The target was a DUF5615 domain-containing protein from Planctomycetaceae, or possibly one domain of it: MKWLVDAQLPKRLSERLNELGQDSIHTLELPEANRTTDDQISQIADGQNRAVVSKDSDFLDSHLVTGSPKQFLWVKTGNLSNNALLTLFENKLIELESAFQQVDCVELTQADLILHQ

The starting binder was an antibody Fv: VH: DVQLQESGPSLVKPSQTLSLTCSVTGDSVARRSWSWIRKFPGNRLEYMGYVGRLGGTGYNPSLKSRISITRDTSKNQYYLDLNSVTTEDTATYYCANSSLSYWGQGTLVTVSA VL: DIVLTQSPATLSVTPGNSVSLSCRASQSVDDDLHWYQQKSHESPRLLIKAADERMSGIPSRFSGSGSGTDFTLSINSVETEDFGMYFCQQDFTEISTFGGGTKLEIK

Predicted starting complex, target first:
């Protein structure tokens, strides 16, 4: 699956997703790097058929109001260490892929995936 | 088996531009982020900056007005340009992948009149 | 920017003894702290990534621990091949930083 990881999430998350056979880009790799706006993130993700990965609920609001980003993974894991966050993604990766075949917005908590229609 | 190789001049005069090339084999420059690091006399390491998959760059603030990192995906190479060098830029220069798990052999660049 | 302070600057040890090298960050770097060995005339070698993950091919006498601001590299039963420089590195921020290094030398 193709991903675009928001700058507030660790660079190592995007690298780990690529090691697991995914196609992930981190926001710091985009032409504007850390100056990239949320609208630019959504436009790039939609143009490349990527799910946006972020803790920021503003992407959820935009998804619901405008339909962009077309696919959004809302990360609500709280205060996980980066190692624990990467392990959670590794353990849930198959479920995440299956969820995005059914819905366009998925919420990830420490315990569960929540499919949003 | 990713391999990185630095190339360029070993001697640069003050006020000139230091230009280095990193040649990558076993991986695609287009598919990853790539970094430059230097080691000064006295064993101090300094991260210089990176270039990302879509051309985004980030530079060490101490170098920001002088540094440029670019790439040529058709040659599978990326580059360092450091402008207006002084003797304080004498160092061994390394290219590396973004996680700094693969490093080139390093090239010593001396800045001297 | 995040300053990494390594201590001690030099550590003299007899082979067979165990040592610990310290790295302290000026602010939290979460788990994003990595350890490198550099011998004379060689490139740095990644030993431990993400505080405690030993890289493939690194001997089990090397281990890492810590999180946040305080990190330790431990070498149990130091061997003669282990002498050299040791650096910590953080990649929590966009622009990475390195510690000043610890020289491990024979006593």
């Amino acid at each position: 699956m193709k991903w675009l990881v928001d700058a507030q999430l660790p660079k190592r998350l995007s690298e780990r997703l690529n090691e697991l056979g995914q196609d992930s880009i981190h926001t710091l790799e985009l032409p504007e790097a850390n100056r990239t706006t949320d609208d630019q993130i959504s436009q790039i993700a939609d143009g490349q058929n990527r799910a946006v990965v972020s803790k920021d609920s503003d992407f959820l609001d935009s998804h619901l109001v405008t339909g962009s980003p077309k696919q959004f993974l809302w990360v609500k894991t709280g205060n996980l260490s980066n190692n624990a966050l990467l392990t959670l993604f590794e353990n849930k990766l198959i479920e995440l892929e299956s969820a995005f075949q059914q819905v366009d917005c998925v919420e990830l908590t420490q315990a569960d995936l929540i499919l949003h229609q | 088996d990713v391999q990185l190789q630095e190339s360029g001049p070993s001697l640069v005069k003050p006020s000139q531009t230091l230009s280095l090339t990193c040649s990558v084999t076993g991986d695609s420059v287009a598919r990853r982020s790539w970094s430059w690091i230097r080691k000064f006399p006295g064993n101090r390491l300094e991260y210089m900056g990176y270039v990302g998959r879509l051309g985004g760059t980030g530079y060490n603030p101490s170098l920001k007005s002088r540094i440029s990192i670019t790439r040529d995906t058709s040659k599978n190479q990326y580059y360092l340009d450091l402008n207006s060098v002084t003797t304080e830029d004498t160092a061994t220069y390394y290219c590396a992948n973004s996680s700094l798990s693969y490093w080139g052999q390093g090239t010593l660049v001396t800045v001297s009149a | 920017d995040i300053v990494l302070t390594q201590s001690p600057a030099t550590l003299s040890v007899t082979p067979g003894n165990s040592v610990s090298l310290s790295c302290r960050a000026s602010q939290s770097v979460d788990d994003d702290l990595h350890w490198y060995q550099q011998k004379s005339h060689e490139s740095p070698r990644l030993l431990i990534k993400a505080a405690d993950e030993r890289m493939s091919g690194i001997p089990s006498r090397f281990s890492g621990s810590g999180s946040g601001t305080d990190f330790t590299l431990s070498i149990n039963s130091v061997e003669t091949e282990d002498f050299g420089m040791y650096f910590c590195q953080q990649d929590f921020t966009e622009i990475s930083t390195f510690g000043g290094g610890t020289k491990l030398e024979i006593k």

Binder residues carry the prefix H: or L: for the heavy or light chain and are numbered sequentially along each; target residues have no prefix. Everything said here about structures and binding was computed rather than measured.

The site was largely polar. CDR-H2 lay along target residues D23 to L30, CDR-H3 reached the helical E15, and CDR-L3 met K11 and L28. CDR-L1 and CDR-L2 presented acidic side chains to R12 and R16 and hydrogen-bonded to the stretch from S81 to N83.

The first candidate changed E to Q at position 94 in CDR-L3. L:E94 had rested against L28 and hydrogen-bonded to N34 and, through its backbone, to K11. The candidate was predicted to bind more tightly and became the incumbent, the design on which subsequent substitutions were made. L:Q94 kept the K11 and L28 contacts but lacked the bond to N34. Shedding a charge that had no salt-bridge partner may have lowered the cost of displacing water.

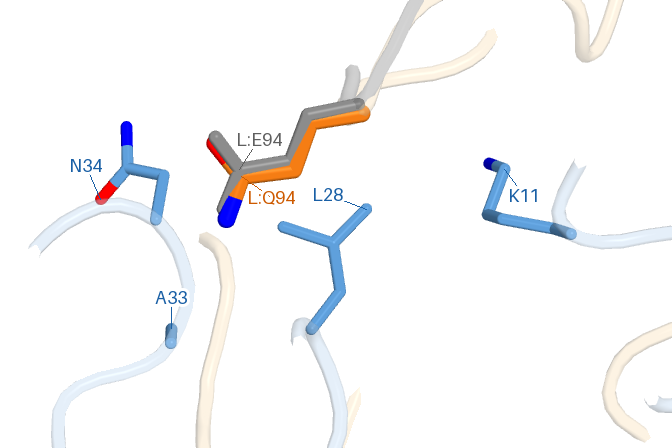
E to Q at L:94 beside K11, L28, A33 and N34, with the old side chain gray, the new one orange and target residues blue. Here and below, any dashes link polar atoms that lie close in one sampled model; only those that persist from model to model count as bonds in the text.

In CDR-H2, H:Y50 leaned on L28 and hydrogen-bonded to its backbone. Changing Y to F at position 50 gave a candidate far inferior by the score, with no reliable placement on the target. Phenylalanine lacks only the hydroxyl, so that hydrogen bond was probably important.

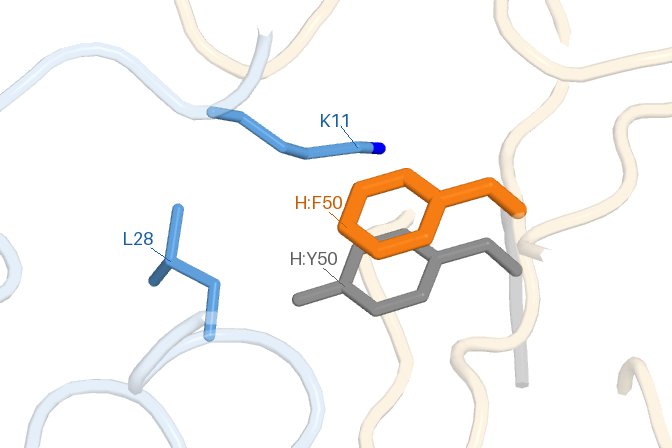
Y to F at H:50, with target K11 and L28.

The same contact with L28 was altered by Y to D at heavy-chain position 50. This candidate was predicted to bind far more weakly, and its pose was uncertain. Aspartate is polar, but presumably could replace neither the ring's packing nor the hydrogen-bond donor at its tip.

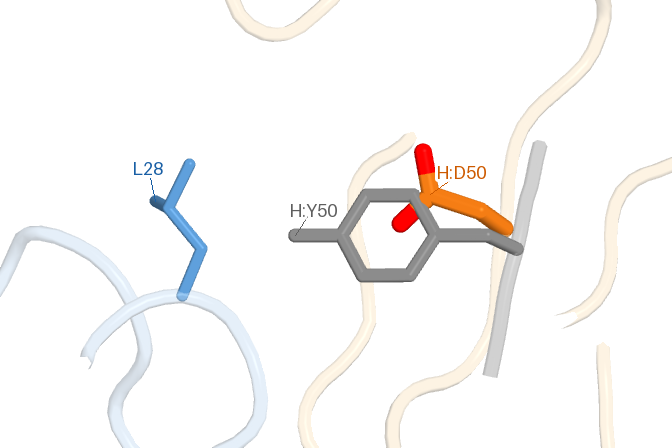
Y to D at H:50, with target L28.

One candidate combined R to S at position 53 in CDR-H2 with D to A at position 30 in CDR-L1. H:R53 had formed a salt bridge with D23, bonded to the S24 backbone and lain across I25 and E29. L:D30 had contacted S81 and N82, bonding to the latter's backbone. The pair was far inferior by the score and gave no dependable complex. Both substitutions shortened well-connected side chains, and their effects could not be separated.

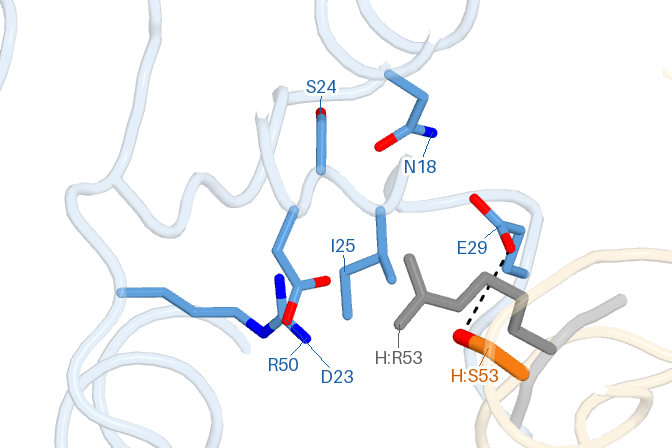
R to S at H:53, with target D23, S24, I25, E29 and R50.

H:G56 shared a main-chain hydrogen bond with E29. With G to Y at position 56, the Fv was predicted to bind much more weakly. The ring settled against L30 and P31, but the pose shifted: H:Y50 moved its hydrogen bond from L28 to E29, and H:R53 lost its hold on E29. The added bulk apparently disturbed CDR-H2 more than new contacts, including those of L:D31 with R12 and N82, could repay.

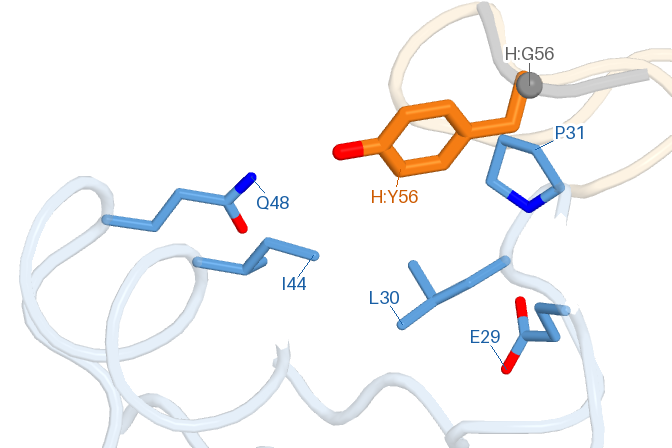
G to Y at H:56 near target E29, L30 and P31, with the old binder laid onto the new pose.

In CDR-L3, D to L at position 91 replaced a carboxylate lying close to the similarly charged E15. By the score, the result was far inferior. L:L91 only grazed K11, and L:Q94 lost its backbone bond to that residue. The aspartate may have supported the loop's shape, a role worth more than relief from repulsion.

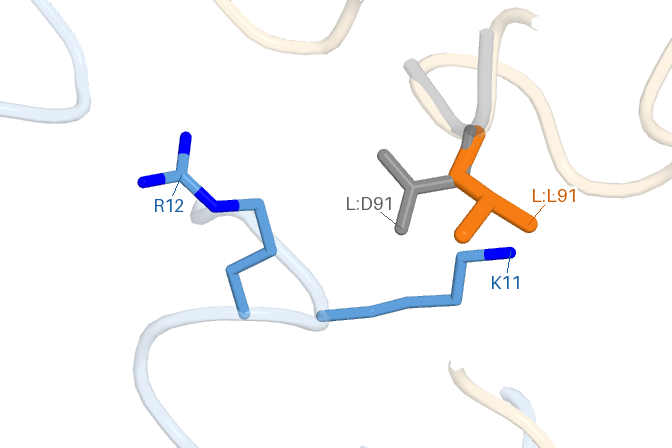
D to L at L:91, with target K11 and R12.

H:S99 in CDR-H3 made only glancing contact with E15. The candidate with S to K at position 99 was predicted to bind far more weakly and could not be placed with confidence. Although lysine complements glutamate in charge, there may have been no room for its long side chain.

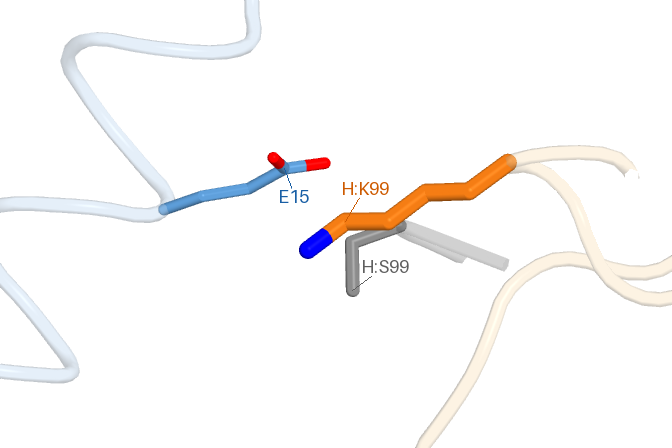
S to K at H:99, with target E15.

The substitution Q to H at light-chain position 94 put a ring where glutamine had met K11 and L28. It was inferior to the incumbent by the score. Both contacts persisted in L:H94, so they did not explain the decline.

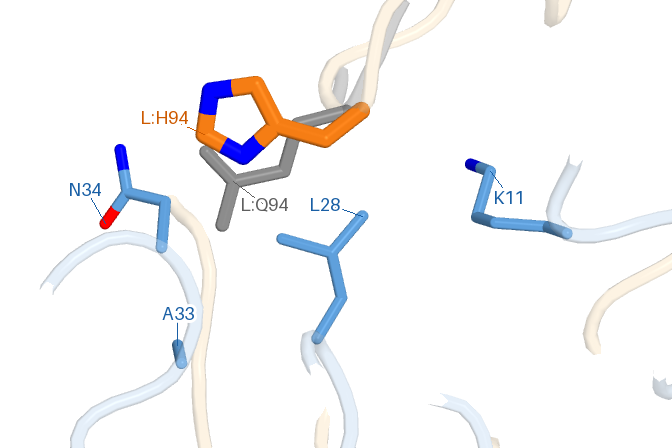
Q to H at L:94, with target K11, L28, A33 and N34.

Changing D to G at position 30 in CDR-L1 removed the side chain that lay against S81 and N82. Predicted binding was much weaker, and no trustworthy pose emerged. Loss of the aspartate's contacts was a plausible cause, perhaps compounded by a looser loop.

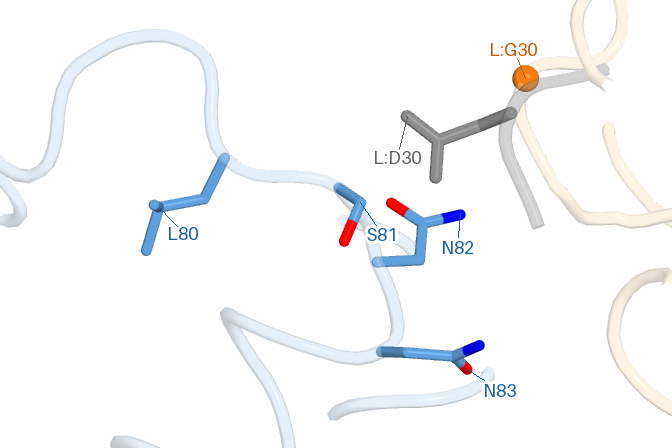
D to G at L:30, with target L80 to N83.

Another candidate carried G to E at position 56 in CDR-H2, where glycine bonded to the E29 backbone. It proved far inferior by the score, with no well-defined binding mode. Repulsion from E29 was possible, but the tyrosine result suggested a broader need for glycine's small size or backbone freedom.

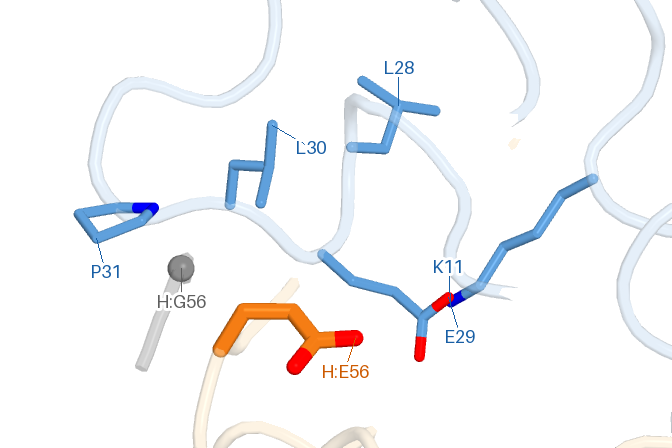
G to E at H:56, with target K11 and L28 to P31.

The substitution S to G at heavy-chain position 99 removed the serine side chain at the fringe of E15. This candidate was predicted to bind about as tightly as the incumbent, which was retained. H:G99 likewise only brushed E15, suggesting that the hydroxyl contributed little and that a small residue sufficed.

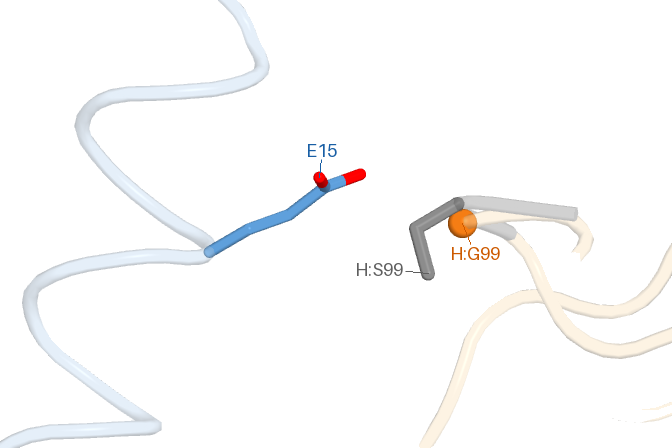
S to G at H:99, with target E15.

Two CDR-L1 substitutions came together, D to N at position 30 and D to Y at position 31. L:D30 had engaged S81 and N82, while L:D31 had hydrogen-bonded to S81 and N83. The candidate was predicted to bind far more weakly, and its placement was unresolved. Lost charge, added bulk or both could have been responsible.

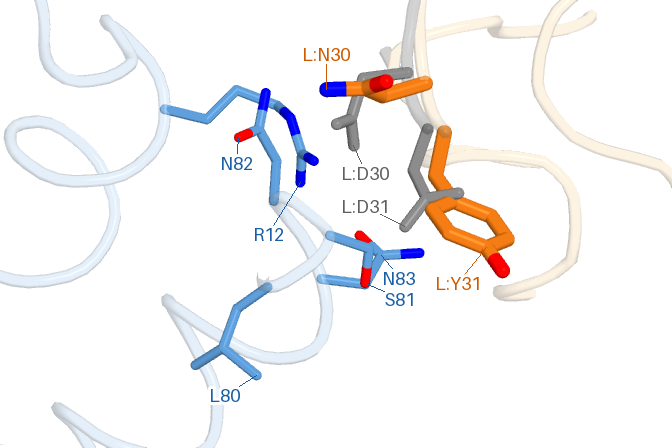
D to N at L:30 and D to Y at L:31, laid onto the earlier pose, with target R12 and L80 to N83.

In CDR-H1, H:S33 hydrogen-bonded to E29. Changing S to N at position 33 made the design inferior by the score. H:N33 kept the bond and added packing against E29, but H:R53 traded its salt bridge with D23 for one with E29 and lost its other E29 contacts. The larger residue seemed to have unsettled a valuable neighbor.

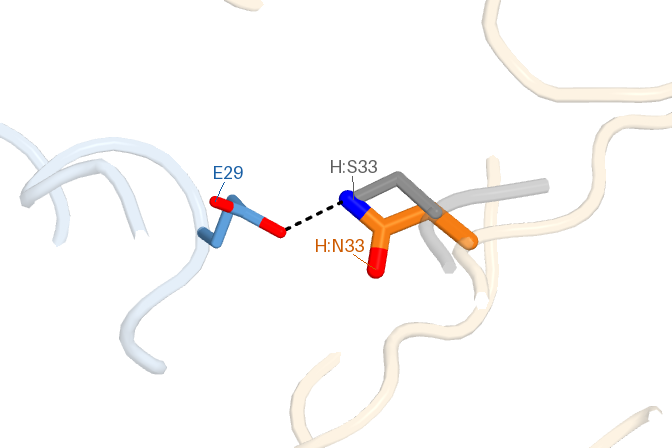
S to N at H:33, with target E29.

In CDR-L2, A to G at position 50 removed a methyl group from a residue whose backbone bonded to N83. The candidate was predicted to bind more tightly and became the incumbent. L:G50 made the same bond, leaving the gain unexplained by contacts, though glycine may have eased local crowding or strain.

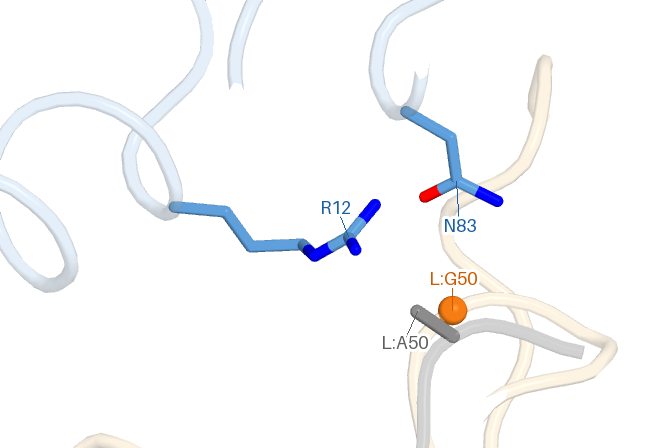
A to G at L:50, with target R12 and N83.

L:D32 lay against R12 and N82, forming a salt bridge with the first and a hydrogen bond with the second. With D to N at position 32, the design was far inferior by the score and had no credible pose. Asparagine preserves the size but not the charge, which pointed to the salt bridge as a key interaction.

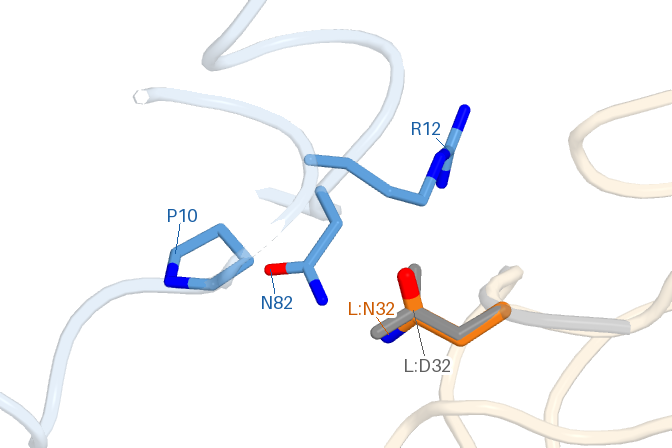
D to N at L:32, laid onto the earlier pose, with target P10, R12 and N82.

The substitution D to T at light-chain position 30 replaced the aspartate touching S81 and the N82 backbone. Much weaker binding was predicted. L:T30 hydrogen-bonded to N82 but lacked the former packing and backbone bond. L:D31 gained contacts with R12 and N82, while L:D32 lost packing against R12, as did L:Q94 against N34. Together with the glycine result, this suggested that L:D30 helped align the loop.

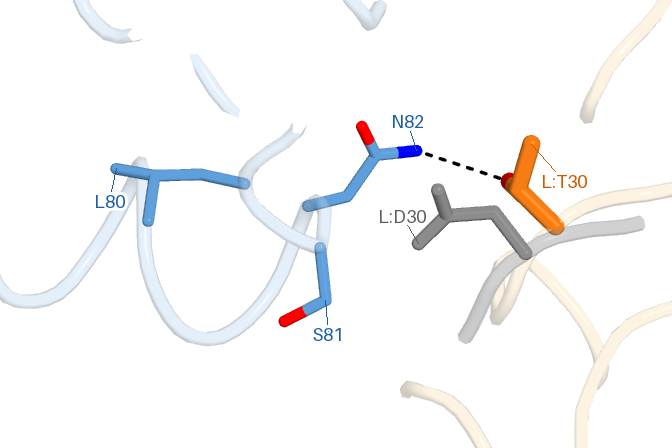
D to T at L:30, with target L80, S81 and N82.

A heavy-chain candidate joined S to G at position 33 with S to T at position 98. These serines had hydrogen-bonded to E29 and E15, respectively. The pair was superior by the score and became the incumbent. Both bonds were gone, and H:G33 and H:T98 scarcely reached the glutamates, so the contacts did not account for the gain. Extra room near E29 would fit the earlier asparagine result, but neither substitution was tested alone.

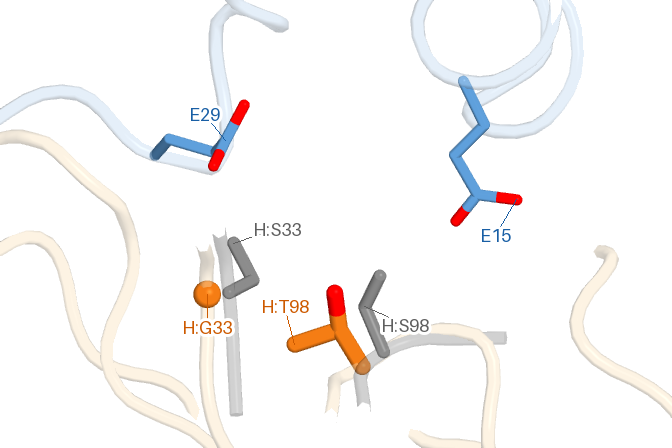
S to G at H:33 and S to T at H:98, with target E15 and E29.

Changing D to N at position 31 in CDR-L1 neutralized a residue bonded to S81 and N83. The candidate was about level by the score and was not carried forward. L:N31 lost one hydrogen bond to N83 but kept its packing and its bonds to S81 and the N83 backbone. Charge therefore seemed dispensable here.

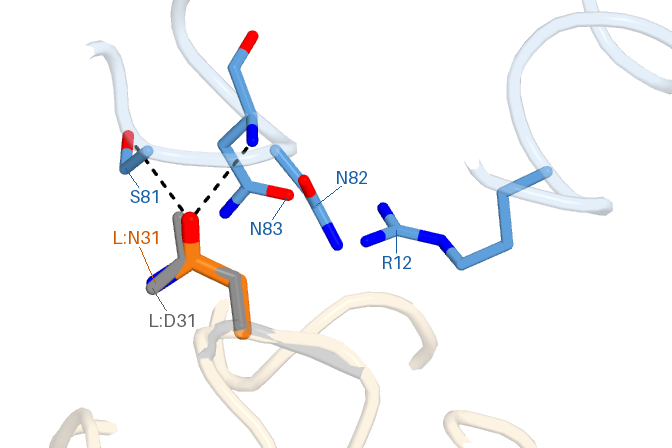
D to N at L:31, with target R12 and S81 to N83.

The best design carried H:G33, H:T98, L:G50 and L:Q94, and was predicted to bind far more tightly than the starting Fv. In its confidently modelled interface, L:Q94 also packed against and hydrogen-bonded to N34.

Its sequence was: VH: DVQLQESGPSLVKPSQTLSLTCSVTGDSVARRGWSWIRKFPGNRLEYMGYVGRLGGTGYNPSLKSRISITRDTSKNQYYLDLNSVTTEDTATYYCANTSLSYWGQGTLVTVSA VL: DIVLTQSPATLSVTPGNSVSLSCRASQSVDDDLHWYQQKSHESPRLLIKGADERMSGIPSRFSGSGSGTDFTLSINSVETEDFGMYFCQQDFTQISTFGGGTKLEIK

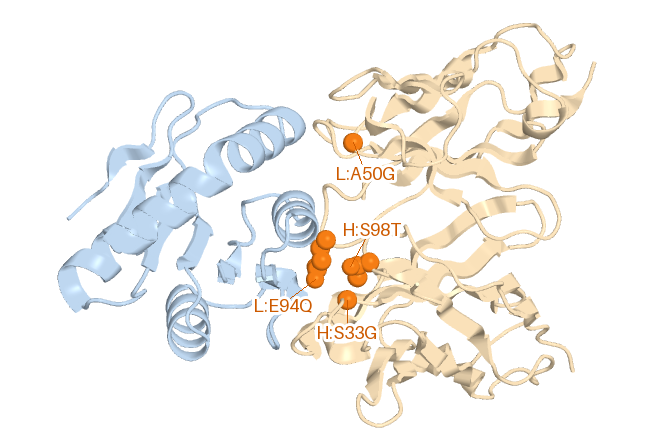
The whole final complex, with the target pale blue, the binder pale orange and side chains that differ from the start as orange spheres.

The predictions favored a binder anchored by CDR-H2 and CDR-L1. In the heavy chain, that meant tyrosine at H:50 for L28 and glycine at H:56 against the E29 backbone, with H:R53 paired to D23, although that arginine was never changed alone. In the light chain, it meant aspartate at L:30 for S81 and N82 and a negative charge at L:32 for R12, while either aspartate or asparagine served at L:31. Near K11, aspartate was preferred to leucine at L:91, and glutamine to glutamate or histidine at L:94.

Around these anchors the predictions favored modest changes: glycine at L:50, and glycine at H:33 together with threonine at H:98. They disfavored the larger residues tried at H:33, H:56 and H:99, even where those offered extra packing or a complementary charge.